User: What surface does this minibinder cover on its target, a glyoxalase/bleomycin resistance protein/dioxygenase superfamily protein from Nevskiaceae?

Target: MGADTSGPIRQLAYVVDDLDASIDRWVRLHGVGPWTVFRNAAMRGSCRGEPTEVRMHVALSYRDELQIELIQSLSRTPSPYQHADGRPRRGMHHIAWHSTDLDRDIADAKRRGLAPVFEAGNGVVRVADFEAPDESGPLYELIEAVPAVLDGFADGCRQCADWDGITAIAADFDLGKPASP

Starting binder: SYNYYYNKLSKKDKKIVKKVVKKVKKKAKKKGLTSLLPLLIDIVASTYLAMKKAKKRSISFIKALNRALFDDYVKDDKEFDELIDLIIEEIKKE

Expert: It covers a hydrophobic patch formed by the target's Phe38, Val124, Phe173 and Leu175, bordered by polar residues including Thr36, Arg44, Asp151, Asp155 and Gln159. The binder mainly uses its fourth helix and the preceding loop. All structures and binding effects here come from computation, not measurement.

User: The first step is A68L+D71E, in that helix. Ala68 grazes the target's Asn122, Val124 and Lys177, while Asp71 meets Asn122 and forms a salt bridge with Arg44. Is the pair likely to harm binding?

Expert: No, it is predicted to help, and becomes the incumbent. Leu68 rests against the target's Asn122, Val124 and Leu175, Glu71 keeps the salt bridge, and the binder shifts. Leucine plausibly fills space that alanine leaves empty, though neither mutation can be credited alone.

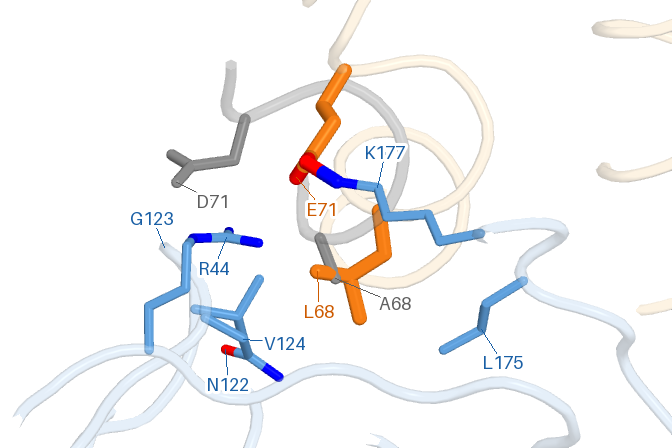
A68L+D71E, with old side chains gray, new ones orange and target residues blue, including Arg44, Asn122, Val124 and Leu175. Only one of the repeated predictions is pictured each time, with dashes for its possible hydrogen bonds; some don't hold up in repeat predictions, and the text doesn't count them.

User: Lys53, in the third helix, only brushes the target's Ala170. Would K53R tighten or loosen the grip?

Expert: Loosen it, by prediction. Arginine makes the same faint contact. Elsewhere, the binder's Lys8 gains a salt bridge to Asp174 and its Ser60 stops packing against Asp151, but the contacts offer no clear explanation.

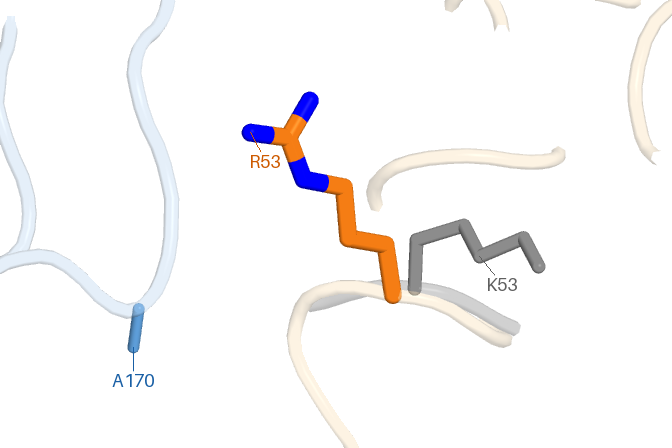
K53R beside the target's Ala170.

User: Does K53L, replacing that same lysine, make a weaker binder?

Expert: Not weaker, just about equivalent in the predictions, so the incumbent stays. Leucine also just brushes Ala170, suggesting that this position needs no positive charge.

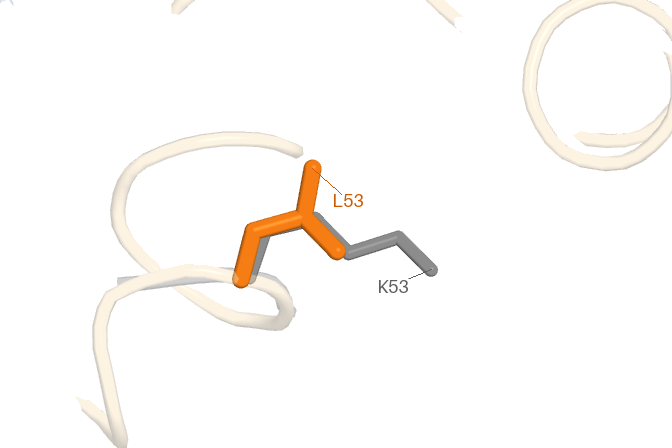
K53L, with no target residue close enough to show.

User: Lys55, in the loop, lies against the target's Gln159, and Ala64, in the fourth helix, against Val124. Assess whether K55R+A64R gains or loses affinity.

Expert: It is predicted to lose a great deal, and no reliable bound arrangement emerges. A long, charged arginine may fit poorly beside the hydrophobic Val124, but the loop mutation could also be responsible.

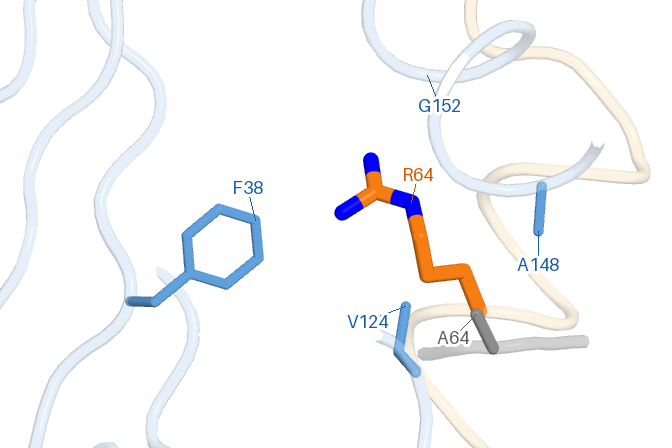
A64R near the target's Phe38, Val124, Ala148 and Gly152.

User: The loop's Arg57 hydrogen-bonds to the target's Thr36 and Gln159 and leans on Asp155. Is it correct that R57H outperforms the incumbent?

Expert: No, it is predicted to underperform. Histidine loses those hydrogen bonds and only skims Asp155 and Gln159. Shorter and mostly uncharged, it probably cannot span this polar site as arginine does.

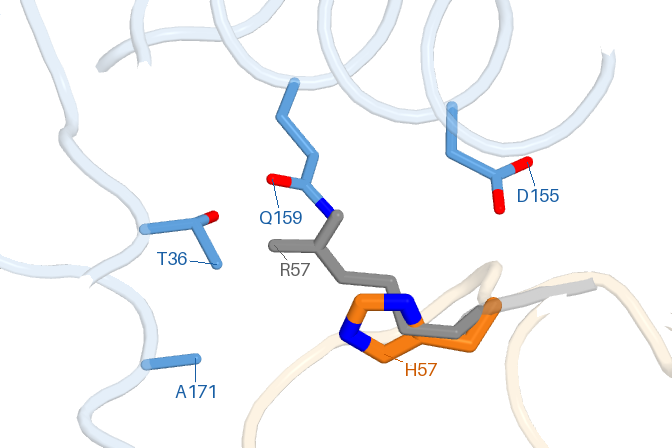
R57H with the target's Thr36, Asp155, Gln159 and Ala171.

User: R57Y+L68A replaces that arginine along with the leucine touching the target's Asn122, Val124 and Leu175. How does it fare against the incumbent?

Expert: It fares worse in the predictions. Tyr57 hydrogen-bonds to Thr36 and contacts Asp155, Ala171 and Phe173, but lacks the bond to Gln159. Ala68 makes no lasting contact. Either loss could account for the decline.

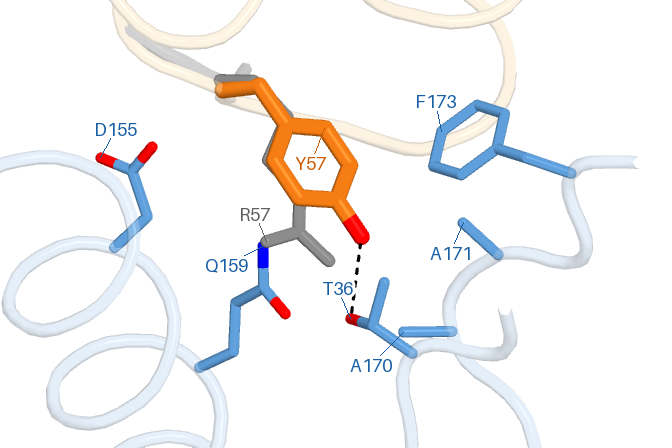
R57Y among the target's Thr36, Asp155, Gln159 and Phe173.

User: Leu65, in the fourth helix, sits against the target's Phe173. Is L65V likely to be harmful?

Expert: No, it is predicted to be neutral, and leucine stays. Valine still reaches Phe173, so a smaller aliphatic side chain appears sufficient.

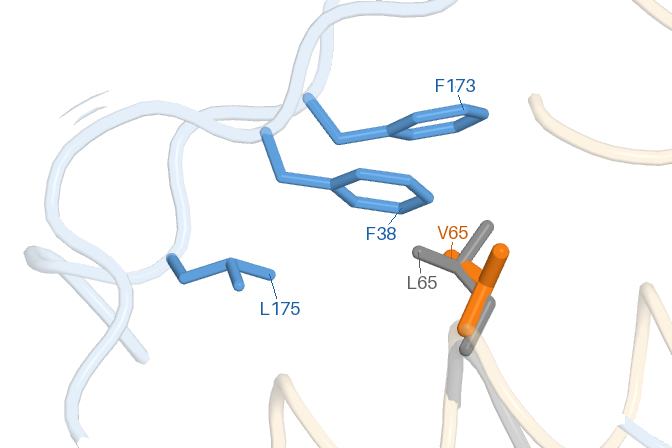
L65V near the target's Phe38, Phe173 and Leu175.

User: Would A64I, replacing the alanine against the target's Val124, tighten or loosen the grip?

Expert: Tighten it, the predictions say, making this the incumbent. Ile64 keeps the Val124 contact and the binder shifts: its Arg57 gains a salt bridge to Asp155 and its Phe61 meets Thr36, while its Tyr4 leaves Asp174. The larger hydrophobic side chain probably seats the helix better.

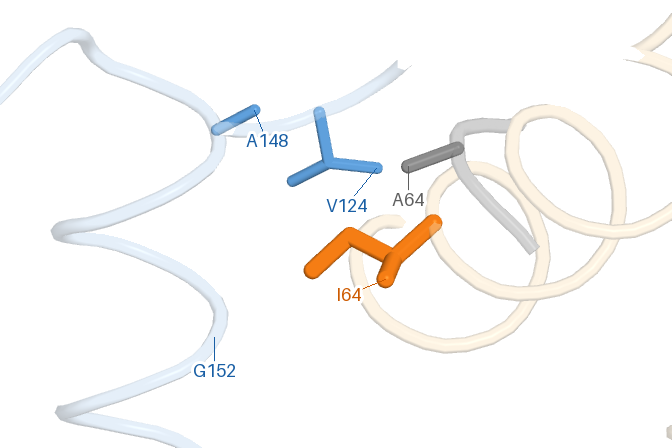
A64I beside the target's Val124, Ala148 and Gly152.

User: Asn66, in the same helix, has no persistent contact with the target. Does N66E weaken the binder?

Expert: No, predicted binding is about the same, and the mutation is not kept. Glutamate also stays clear of the target, which may be why the added charge matters little.

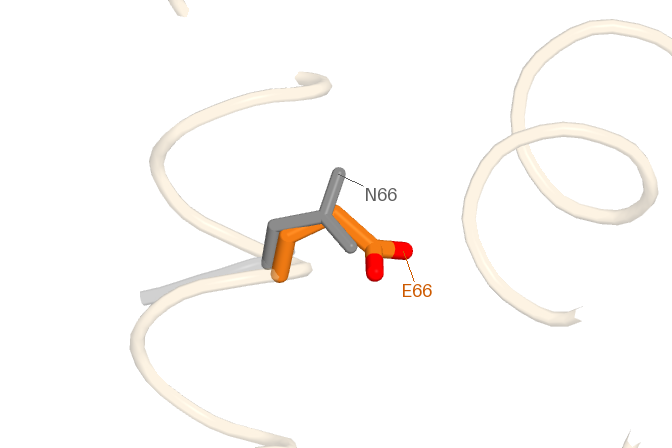
N66E, with no target residue within drawing distance.

User: Leu68 now nestles among the target's Phe38, Asn122, Val124 and Leu175. Is L68W likely to gain or lose affinity?

Expert: Predicted affinity falls sharply, and the binder cannot be placed with confidence. Tryptophan is probably too bulky for a space that accommodates leucine.

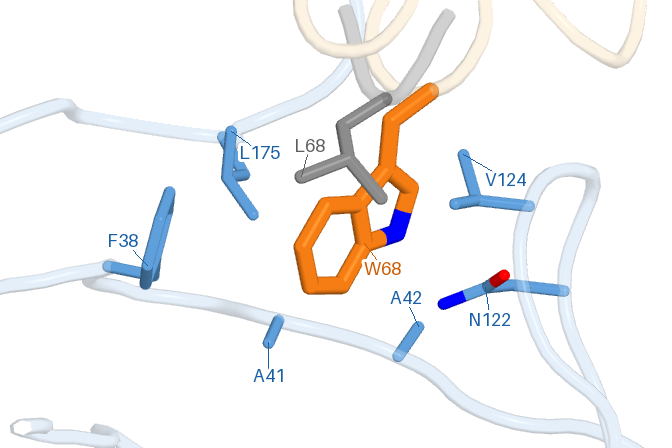
L68W amid the target's Phe38, Asn122, Val124 and Leu175.

User: R57Q+L68I replaces that leucine and the arginine engaging the target's Thr36, Asp155 and Gln159. Does it outperform the incumbent?

Expert: No, it is predicted to do far worse, with no dependable binding arrangement. Glutamine cannot form the salt bridge, and isoleucine branches closer to the backbone than leucine, which may spoil the fit. Their effects cannot be separated here.

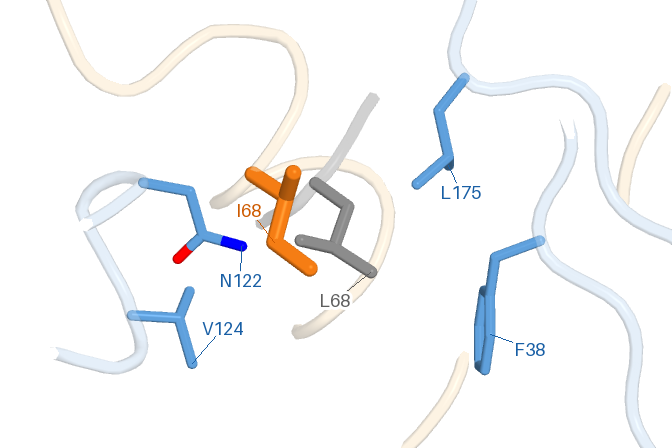
L68I with the target's Phe38, Asn122, Val124 and Leu175.

User: Arg67, in the fourth helix, lies against the target's Val124. How does R67K compare?

Expert: It fares better by prediction and becomes the incumbent. Lysine only grazes Gly123 and Val124, while the binder's Leu65 gains contact with Phe38. The slimmer side chain may let the helix settle, though that is tentative.

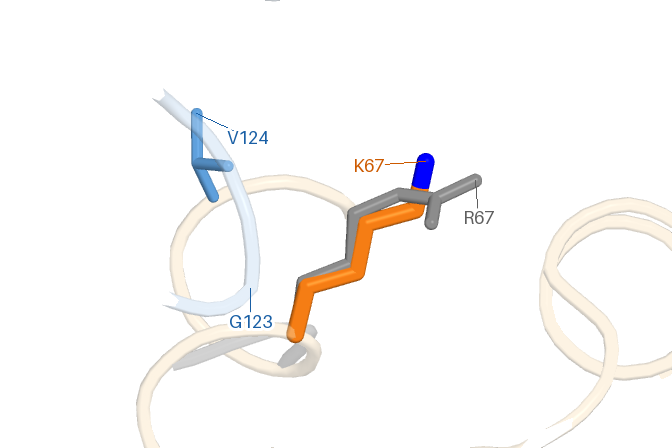
R67K beside the target's Gly123 and Val124.

User: Leu65 now touches the target's Phe38 and Phe173. Is L65F likely to harm binding?

Expert: Yes, the predicted harm is large. Phe65 contacts Phe173 and Leu175 but loses Phe38, and a new salt bridge from the binder's Asp72 to Lys177 does not compensate. Since valine is tolerated in an earlier step, the trouble is probably the ring's size or shape.

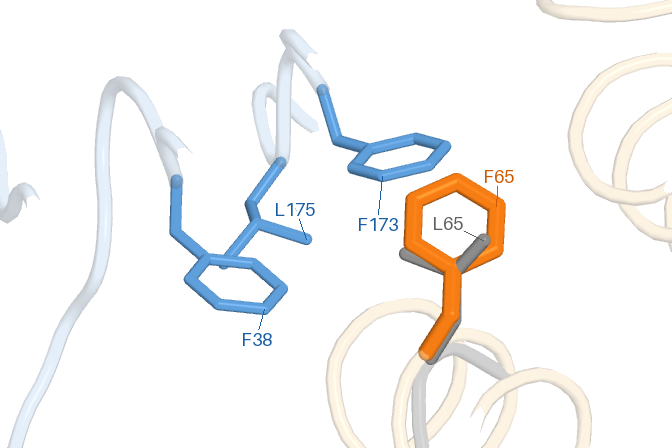
L65F among the target's Phe38, Phe173 and Leu175.

User: Leu69, in the same helix, rests on the target's Leu175. Would L69E tighten or loosen the grip?

Expert: It is predicted to loosen it greatly, leaving no trustworthy bound structure. Glutamate would trade a hydrophobic contact for a charge beside a nonpolar side chain, which is likely costly.

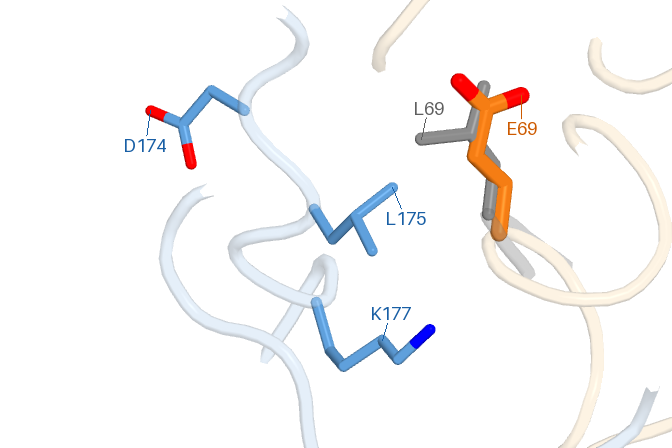
L69E near the target's Asp174, Leu175 and Lys177.

User: Ile62, also in that helix, makes no sustained contact with the target. Does I62F make a weaker binder?

Expert: Not weaker but stronger, according to the prediction, so it is kept. Phenylalanine makes no sustained contact either. The binder's Ser58 gains packing against Asp155, while its Tyr2 and Tyr73 leave Pro181 and its Phe61 leaves Phe38. These contacts do not explain the gain, which may arise from packing within the binder.

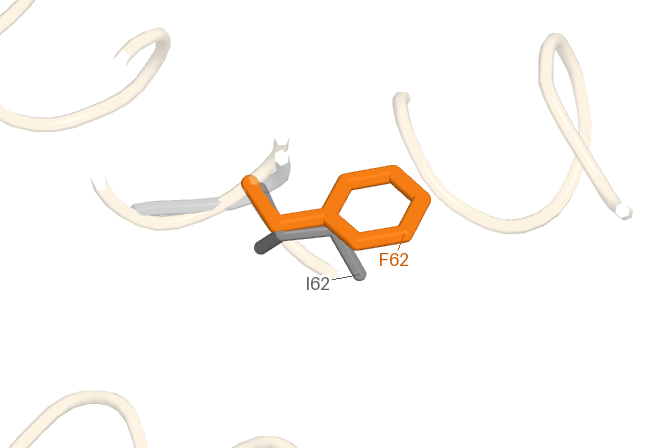
I62F, with no target residue near enough to appear.

User: Which design is best overall?

Expert: The one carrying I62F+A64I+R67K+A68L+D71E. It is predicted to bind far better than the start, with a confidently modelled interface.

Final binder: SYNYYYNKLSKKDKKIVKKVVKKVKKKAKKKGLTSLLPLLIDIVASTYLAMKKAKKRSISFFKILNKLLFEDYVKDDKEFDELIDLIIEEIKKE

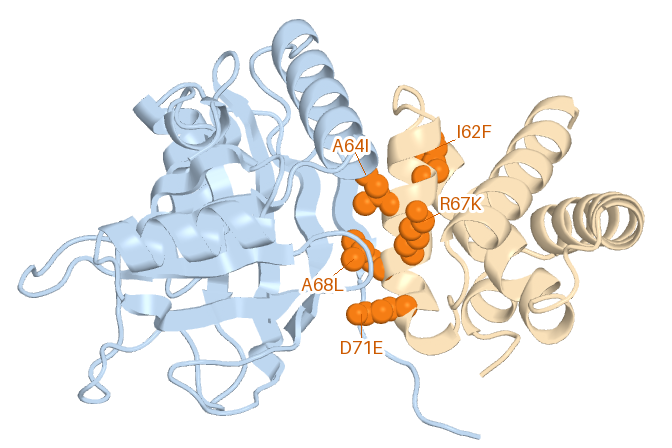
The final complex, with the target pale blue, the binder pale orange and the side chains that differ from the start as orange spheres.

User: What does this target want from a binder?

Expert: The predictions favor a helix with closely fitted hydrophobic side chains. The binder's Phe61 and a modest aliphatic residue at 65 cover the target's Phe173, Ile64 meets Val124 and Ala148, Leu68 sits between Val124 and Leu175, and Leu69 also covers Leu175.

Around that patch, they favor polar partners: the binder's Arg57 for Thr36 and Asp155, Ser58 and Ser60 for Asp155 and Asp151, and an acidic residue at 71 for Arg44. They also prefer lysine to arginine at 67, and phenylalanine to isoleucine at 62.

They disfavor large rings at binder positions 65 and 68, glutamate at 69, arginine at 53 and histidine at 57. Arginine at 64, glutamine or tyrosine at 57, and alanine or isoleucine at 68 are suspect, though judged only alongside other mutations.